The target was an ABM domain-containing protein.

Target sequence: MYLVVFRNRKRADIDSAAYAADADRMDELARAQPGFLSFKSYVADDGEVIALSEWADEAAALAWRRVAEHAEVQAKGRRDYYESYTLFAGTPGRVHRFPSEPTDGAEPADRAEPC

Starting nanobody, numbered sequentially rather than by an antibody scheme: EVQLVESGGGLVQAGDSLRLSCTASGRTSLILVTAWFRQAPGKEREFVSVILKGGSRTDYADSVRGRFSISADSAKNTVYLQMNSLKPEDTAVYYCAVAVFVLLPLLAQEKQYSHWGQGTQVTVSS

The two are predicted to dock like this:
């Protein structure tokens, strides 16, 4: 699993229809990428957004980044839409889900640290 | 590719209550904010109420504050407007609108929103 977190704030004067069309296109393209797992956005009281995407591995996330670069989404976002952003990307050291899904019974004990 | 359907409008008497519903379909995961606007005959469309995704922030136009309440059921992709103590001045077509971004100073402005429903008529008689 490879996790990408996009924390951002929008510019004051963005074109709502243009942003919505671009967001819709990028969502469609991302969901079609090999290794796409999930995407969800959250908004704070002060308007800051966290967009969280999950990918099968780093190679899938990088392939997606190249698709976005060829569509010039990142340059357009800096120019037209975002006032500021921070992108966090990496492989999680641990993933735990509740409720748990049935698994093959693999244990973390062989890799356990005091956590 | 978001679609919005309003429902719950009708004819009522002054002092009555109605609950409007706005149900979203299509690419709903992108929605970050939902608002209600209304348009009375011969007037410009005006802001009524807004709710941010997750429900922690709401706001209201002064003319409806204390009488109307906005809420959401995220499992149903539905936003509600509970309208209590209705007045003849509340007579309008009510529209829901959504956006995939949030600019707090613009929440009461139509330009914030990219997708609109077709509207539902609310008529309040004396």
């Amino acid at each position: 699993m490879y996790l990408v977190v996009f924390r951002n704030r929008k510019r004051a004067d963005i074109d709502s229809a243009a942003y919505a069309a671009d967001a819709d296109r990028m969502d469609e393209l991302a969901r079609a990428q090999p290794g796409f797992l999930s995407f969800k956005s959250y908004v704070a009281d002060d308007g800051e957004v966290i967009a969280l995407s999950e990918w099968a591995d780093e190679a899938a996330a990088l392939a997606w980044r190249r698709v976005a670069e060829h569509a010039e989404v990142q340059a357009k976002g800096r120019r037209d839409y975002y006032e500021s952003y921070t992108l966090f990307a990496g492989t999680p050291g641990r993933v735990h889900r509740f409720p748990s899904e049935p698994t093959d019974g693999a244990e973390p004990a062989d890799r356990a640290e005091p956590c | 590719e978001v679609q919005l359907v309003e429902s719950g409008g009708g004819l009522v008497q002054a002092g009555d209550s109605l609950r409007l519903s706005c149900t979203a379909s299509g690419r709903t995961s992108l929605i970050l904010v939902t608002a209600w606007f209304r348009q009375a005959p011969g007037k410009e469309r005006e802001f009524v109420s807004v709710i941010l995704k997750g429900g922690s922030r709401t706001d209201y136009a002064d003319s409806v504050r204390g009488r109307f309440s906005i809420s959401a059921d995220s499992a149903k992709n539905t936003v509600y407007l509970q309208m209590n103590s209705l007045k003849p001045e509340d007579t309008a077509v009510y529209y829901c609108a959504v956006a995939v971004f949030v600019l707090l100073p613009l929440l009461a402005q139509e330009k914030q929103y990219s997708h609109w429903g077709q509207g539902t008529q609310v008529t309040v008689s004396s």

All structures and binding effects described here are computed predictions, not experimental measurements.

## Trial 1: Position 30

The first mutation was L to Y at position 30 in the binder's CDR1, where leucine packed against A23 and D27 on a target helix. It was predicted to be harmful. No reliable pose emerged, perhaps because tyrosine was too bulky to sit against the helix.

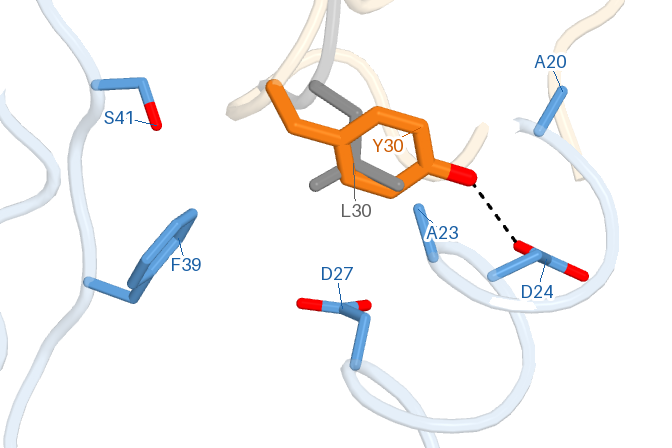
L to Y at position 30 near target A23, D24 and D27, with the old side chain gray, the new one orange and target residues blue. Only one of the repeated predictions is pictured each time, with dashes for its possible hydrogen bonds; a bond that most other predictions lack is treated as absent in the text.

## Trial 2: Position 27

Binder R27, also in CDR1, formed salt bridges with target D24 and D27 and packed against E28, close to the like-charged R31. Changing R to Y at position 27 was expected to reduce affinity. The complex could not be modelled confidently, plausibly because the acidic patch had lost its positive partner.

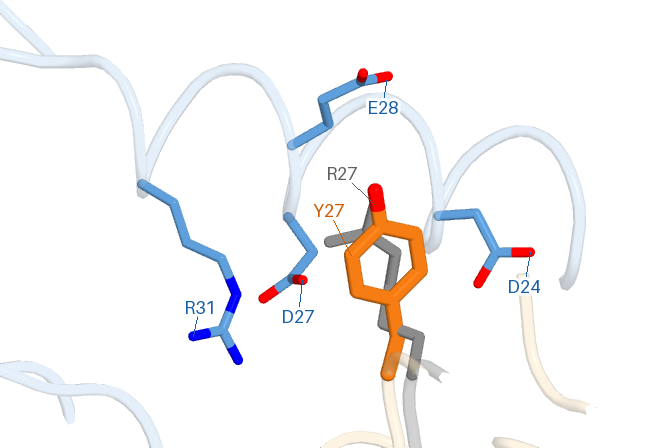
R to Y at position 27, with target D24, D27, E28 and R31.

## Trial 3: Position 52

In CDR2, binder L52 rested on V43 in a target strand. The mutation L to P at position 52 was predicted to be very harmful and gave no dependable pose. Proline may have both shortened the hydrophobic contact and distorted the backbone.

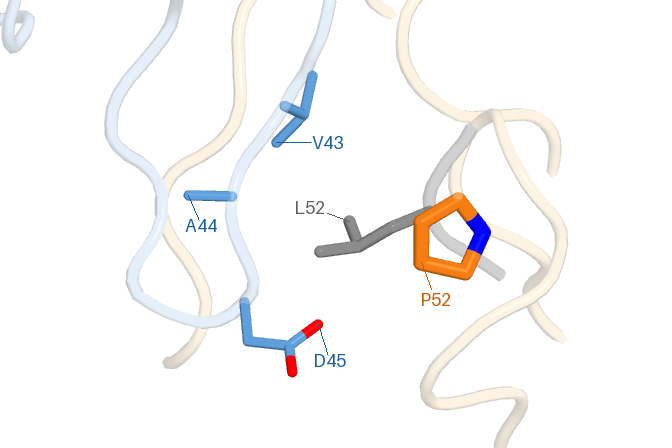
L to P at position 52, beside target V43, A44 and D45.

## Trial 4: Position 104

The mutation L to F at position 104 replaced a CDR3 leucine lying against target D46 and G47. A large drop in affinity was expected, and the binder's placement became uncertain. A rigid ring may have fitted this turn less well than leucine.

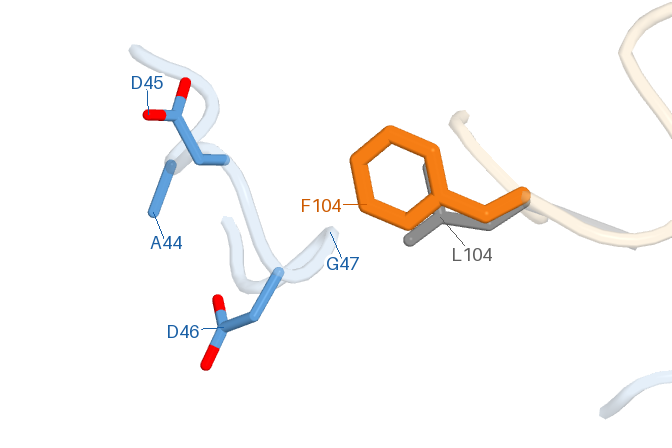
L to F at position 104, near target D45, D46 and G47.

## Trial 5: Position 52

The binder leucine touching target V43 was changed again, L to D at position 52. This was predicted to be very harmful, with no trustworthy pose. Like proline, aspartate probably failed to cover V43, and it also brought negative charge near target D45.

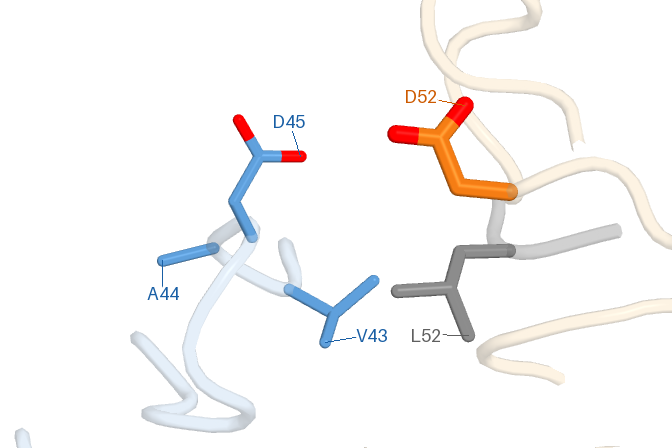
L to D at position 52, beside target V43, A44 and D45.

## Trial 6: Positions 56, 102 and 106

This trial combined S to N at position 56, V to K at position 102 and L to F at position 106. Binder S56 had hydrogen-bonded to target D45, V102 had packed on V43 and G47, and L106 had grazed A12. Together they were expected to reduce affinity greatly, and no convincing pose resulted. Lysine in a nonpolar contact was a plausible cause, but no mutation was tested alone.

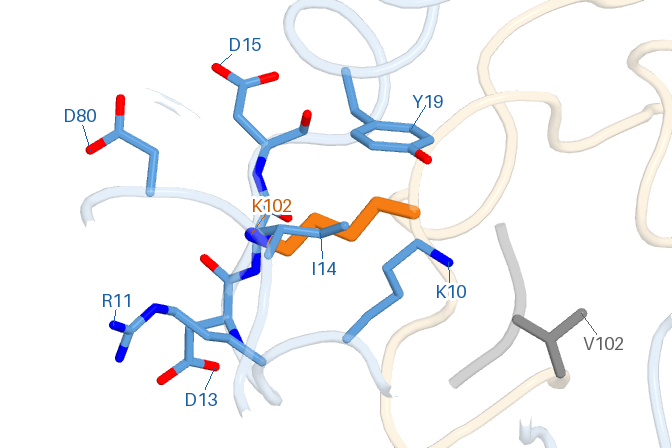
V to K at position 102, laid onto the earlier design's pose, with target K10, I14 and Y19.

## Trial 7: Position 27

The mutation R to F at position 27 replaced the binder's salt-bridging partner for target D24 and D27. It was predicted to be harmful. As with tyrosine, the pose was unreliable, suggesting that an aromatic ring could not substitute for the charge.

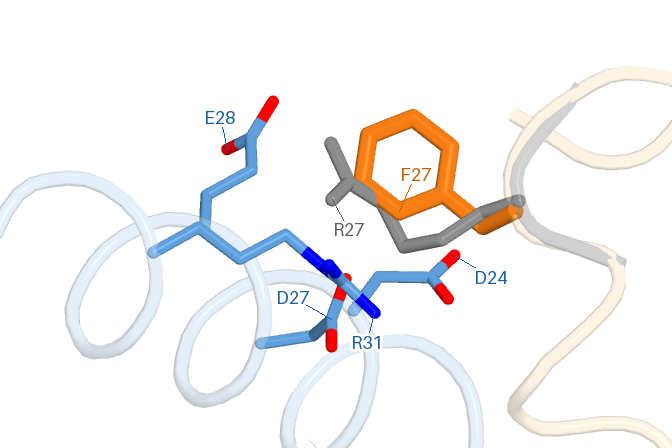
R to F at position 27, with target D24, D27, E28 and R31.

## Trial 8: Position 56

Binder S56 in CDR2 made a hydrogen bond to D45 in a target loop. Changing S to A at position 56 was expected to enhance affinity, and this variant became the best design so far. Alanine packed against target A44 and D45. An exposed hydrogen bond competes with water, so a close methyl contact may have been worth more.

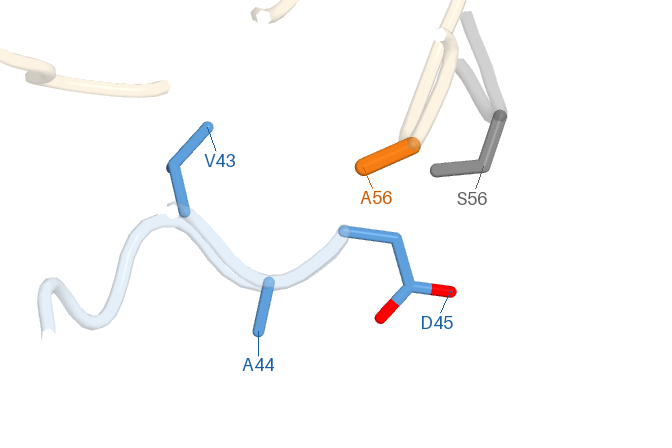
S to A at position 56, near target V43, A44 and D45.

## Trial 9: Position 29

In the best design so far, S29 of CDR1 only brushed target D27 and R31. The mutation S to N at position 29 was predicted to be helpful and was carried forward. Asparagine hydrogen-bonded to target D27, probably because its amide reached farther than the serine hydroxyl.

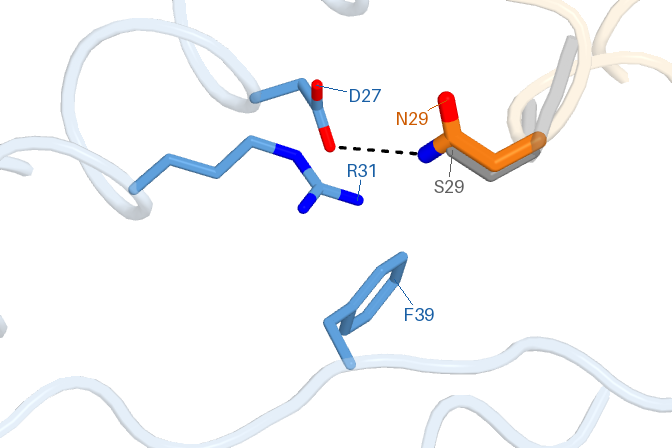
S to N at position 29, with target D27, R31 and F39.

## Trial 10: Position 30

Binder L30, now lying against target A23, D24 and D27, underwent the mutation L to H at position 30. The change was predicted to be very harmful. Histidine still packed on A23 and D27 and hydrogen-bonded to D24. However, binder R27 traded its salt bridge with D24 for one with E28, and binder E1 lost a backbone hydrogen bond to D24. The ring apparently disturbed its neighbors' interactions.

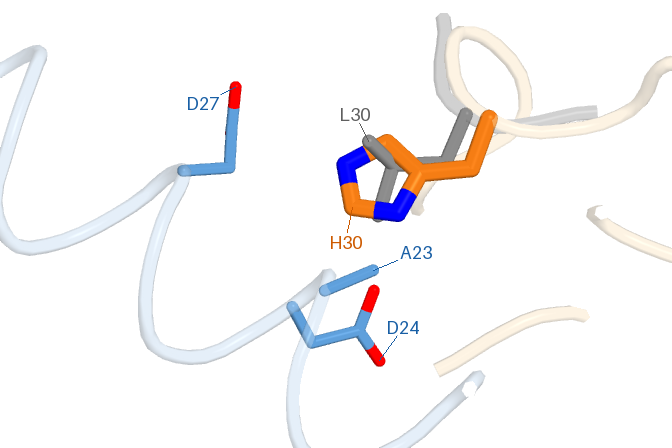
L to H at position 30, against target A23, D24 and D27.

## Trial 11: Positions 56, 103 and 108

The mutations were A to S at position 56, L to V at position 103 and A to S at position 108. Binder A56 had packed on target A44 and D45, and L103 on K10, R11 and A12, while A108 had no stable contact. The set was predicted to be harmless but offered no gain, and was not kept. S56 lost A44, V103 lost R11 and binder V102 lost G47, while binder L106 settled against A12. Gains and losses may have cancelled.

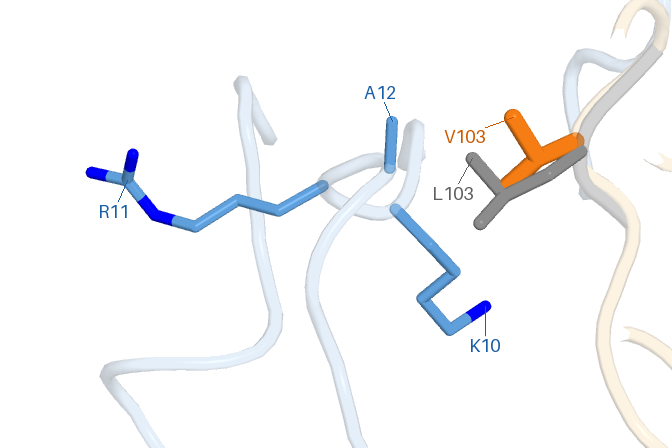
L to V at position 103, beside target K10, R11 and A12.

## Trial 12: Position 27

The mutation R to G at position 27 removed the binder side chain that engaged target D24, D27 and E28. Affinity was expected to fall sharply. Glycine made no lasting contact, and binder E1 lost its bond to D24. Losing packing as well as charge might explain why glycine fared worse than the aromatic residues.

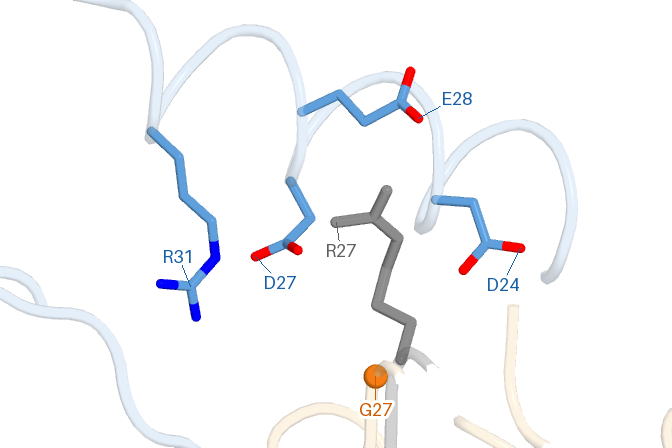
R to G at position 27, with target D24, D27, E28 and R31.

## Trial 13: Positions 101, 112 and 115

This trial combined F to V at position 101, Q to L at position 112 and H to Y at position 115, all in CDR3. Binder F101 had packed on target K10, I14, S16 and Y19, Q112 had made a backbone hydrogen bond to S16, and H115 had skimmed A20. The combination was expected to enhance affinity and became the best design so far.

V101 retained only K10 and Y19, while L112 lightly touched S16, and Y115 brushed A20 and D24. Binder K53 gained packing on target V43, but L103 lost R11, and binder K111 and S114 loosened their hold on S16. These mostly diminished contacts did not explain the gain, and no single mutation could be credited.

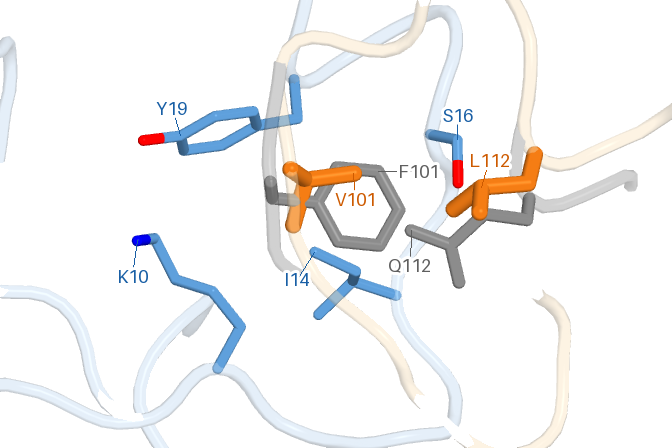
F to V at position 101 and Q to L at position 112, with target K10, I14, S16 and Y19.

## Trial 14: Position 30

The mutation L to D at position 30 replaced the binder leucine covering target A23, D24 and D27. It was predicted to be very harmful. Aspartate sat close to the like charges of D24 and D27, and binder N29 lost its hydrogen bond. Repulsion probably compounded the loss of leucine's fit.

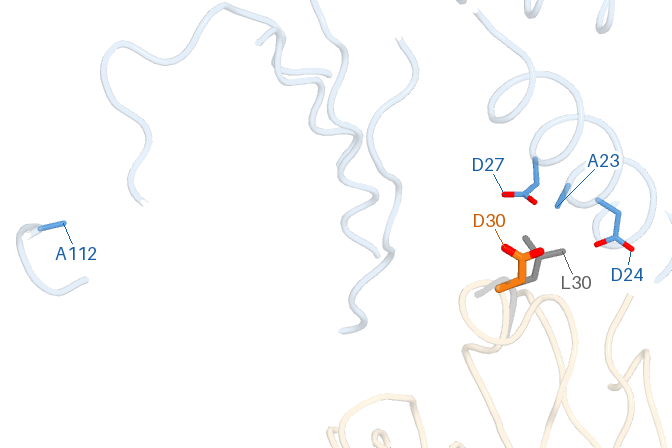
D in place of L at position 30, near target A23, D24 and D27.

## Trial 15: Position 53

Binder K53 in CDR2 hydrogen-bonded to the backbone of target S41 and packed on V43. Changing K to W at position 53 was expected to reduce affinity substantially. Tryptophan lost the bond and scarcely met V43, while contacts shifted across all the binder's CDRs. Lysine's slender chain and donor tip seemed better suited to this strand.

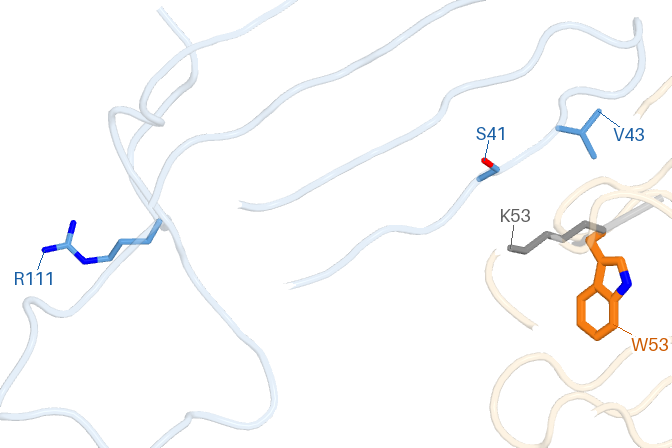
K to W at position 53, with target S41 and V43.

## Trial 16: Positions 103, 111 and 112

The mutations L to F at position 103, K to I at position 111 and L to D at position 112 came together. Binder L103 had packed on target K10 and A12, while K111 and L112 had grazed S16. The trio was predicted to be very harmful. Without a credible pose, the cause remained unclear, though crowding by phenylalanine was one possibility.

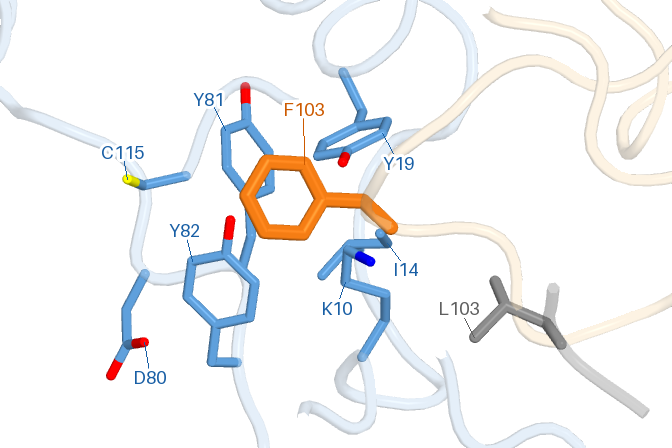
L to F at position 103, laid onto the earlier design's pose, with target K10, I14 and Y19.

## Trial 17: Positions 27, 53 and 102

This trial made R to L at position 27, K to H at position 53 and V to L at position 102. Binder R27 had formed salt bridges with target D24 and D27, K53 had bonded to the S41 backbone, and V102 had packed on V43 and G47. A large reduction in affinity was expected. L102 additionally reached target V49, but L27 and H53 made only glancing contacts. The lost polar interactions probably outweighed the extra packing, consistent with the single mutations at positions 27 and 53.

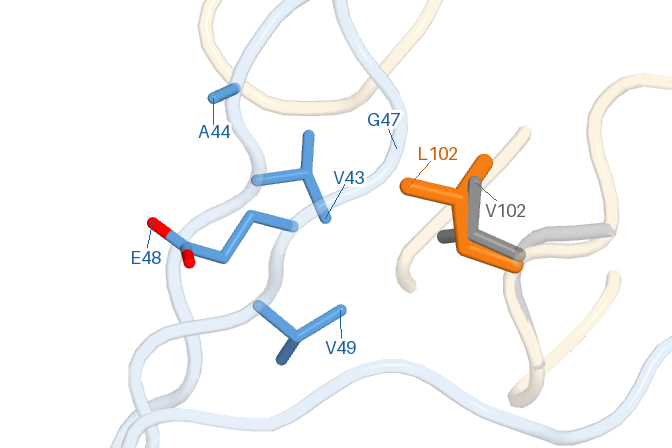
V to L at position 102, among target V43, G47 and V49.

## Trial 18: Positions 29, 112 and 115

The mutations were N to W at position 29, L to H at position 112 and Y to R at position 115. Binder N29 had hydrogen-bonded to target D27, L112 had brushed S16, and Y115 had skimmed A20 and D24. Predicted affinity was essentially unchanged, so the set was not adopted. W29 kept the bond to D27 and packed on D27 and R31, and H112 made a backbone hydrogen bond to S16. R115 made no stable contact, and binder K53 and L103 lost packing on V43 and K10, respectively, perhaps offsetting those gains.

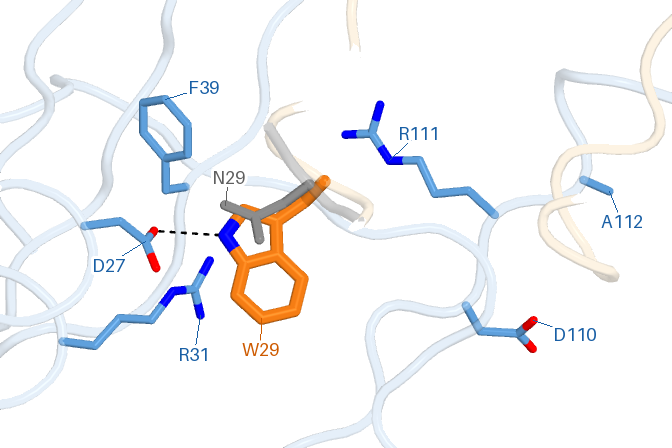
N to W at position 29, with target D27, R31 and F39.

## The final design

The best design overall came from trial 13. It carried S to N at position 29, S to A at position 56, F to V at position 101, Q to L at position 112 and H to Y at position 115. Its interface was modelled with confidence, and it was expected to bind far better than the starting nanobody.

Final sequence: EVQLVESGGGLVQAGDSLRLSCTASGRTNLILVTAWFRQAPGKEREFVSVILKGGARTDYADSVRGRFSISADSAKNTVYLQMNSLKPEDTAVYYCAVAVVVLLPLLAQEKLYSYWGQGTQVTVSS

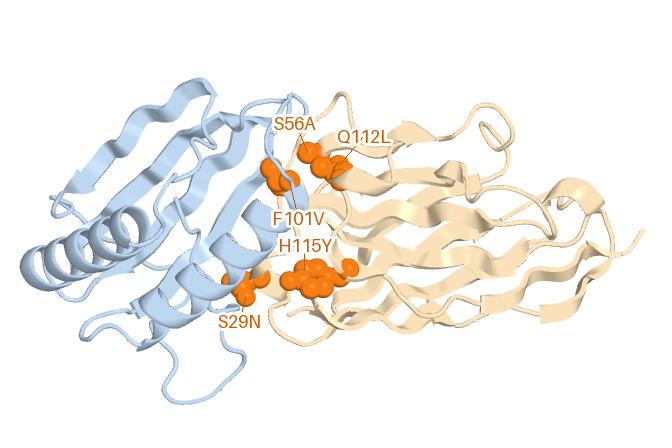
The final complex, with the target pale blue, the binder pale orange and side chains that differ from the start as orange spheres.

## What the predictions favored

Against the target's acidic helix, the predictions favored arginine at binder position 27 to pair with D24 and D27, a hydrogen-bond donor able to reach D27 from position 29, and leucine at position 30. Along the target strands, they favored leucine at binder position 52 on V43, lysine at 53 reaching the S41 backbone, and alanine at 56 beside A44.

In CDR3, the best design used aliphatic side chains at positions 100 to 104 to cover target K10, A12, Y19, A20, V43, D46 and G47, although only position 104 was tested alone. Binder L32, on target V43 and V49, and R57, bonded to the D45 backbone, also supported the interface but were never varied.

The predictions argued against removing the charge at binder position 27, placing aspartate at 30 or 52, putting proline at 52, and introducing aromatic rings at 30, 53 or 104.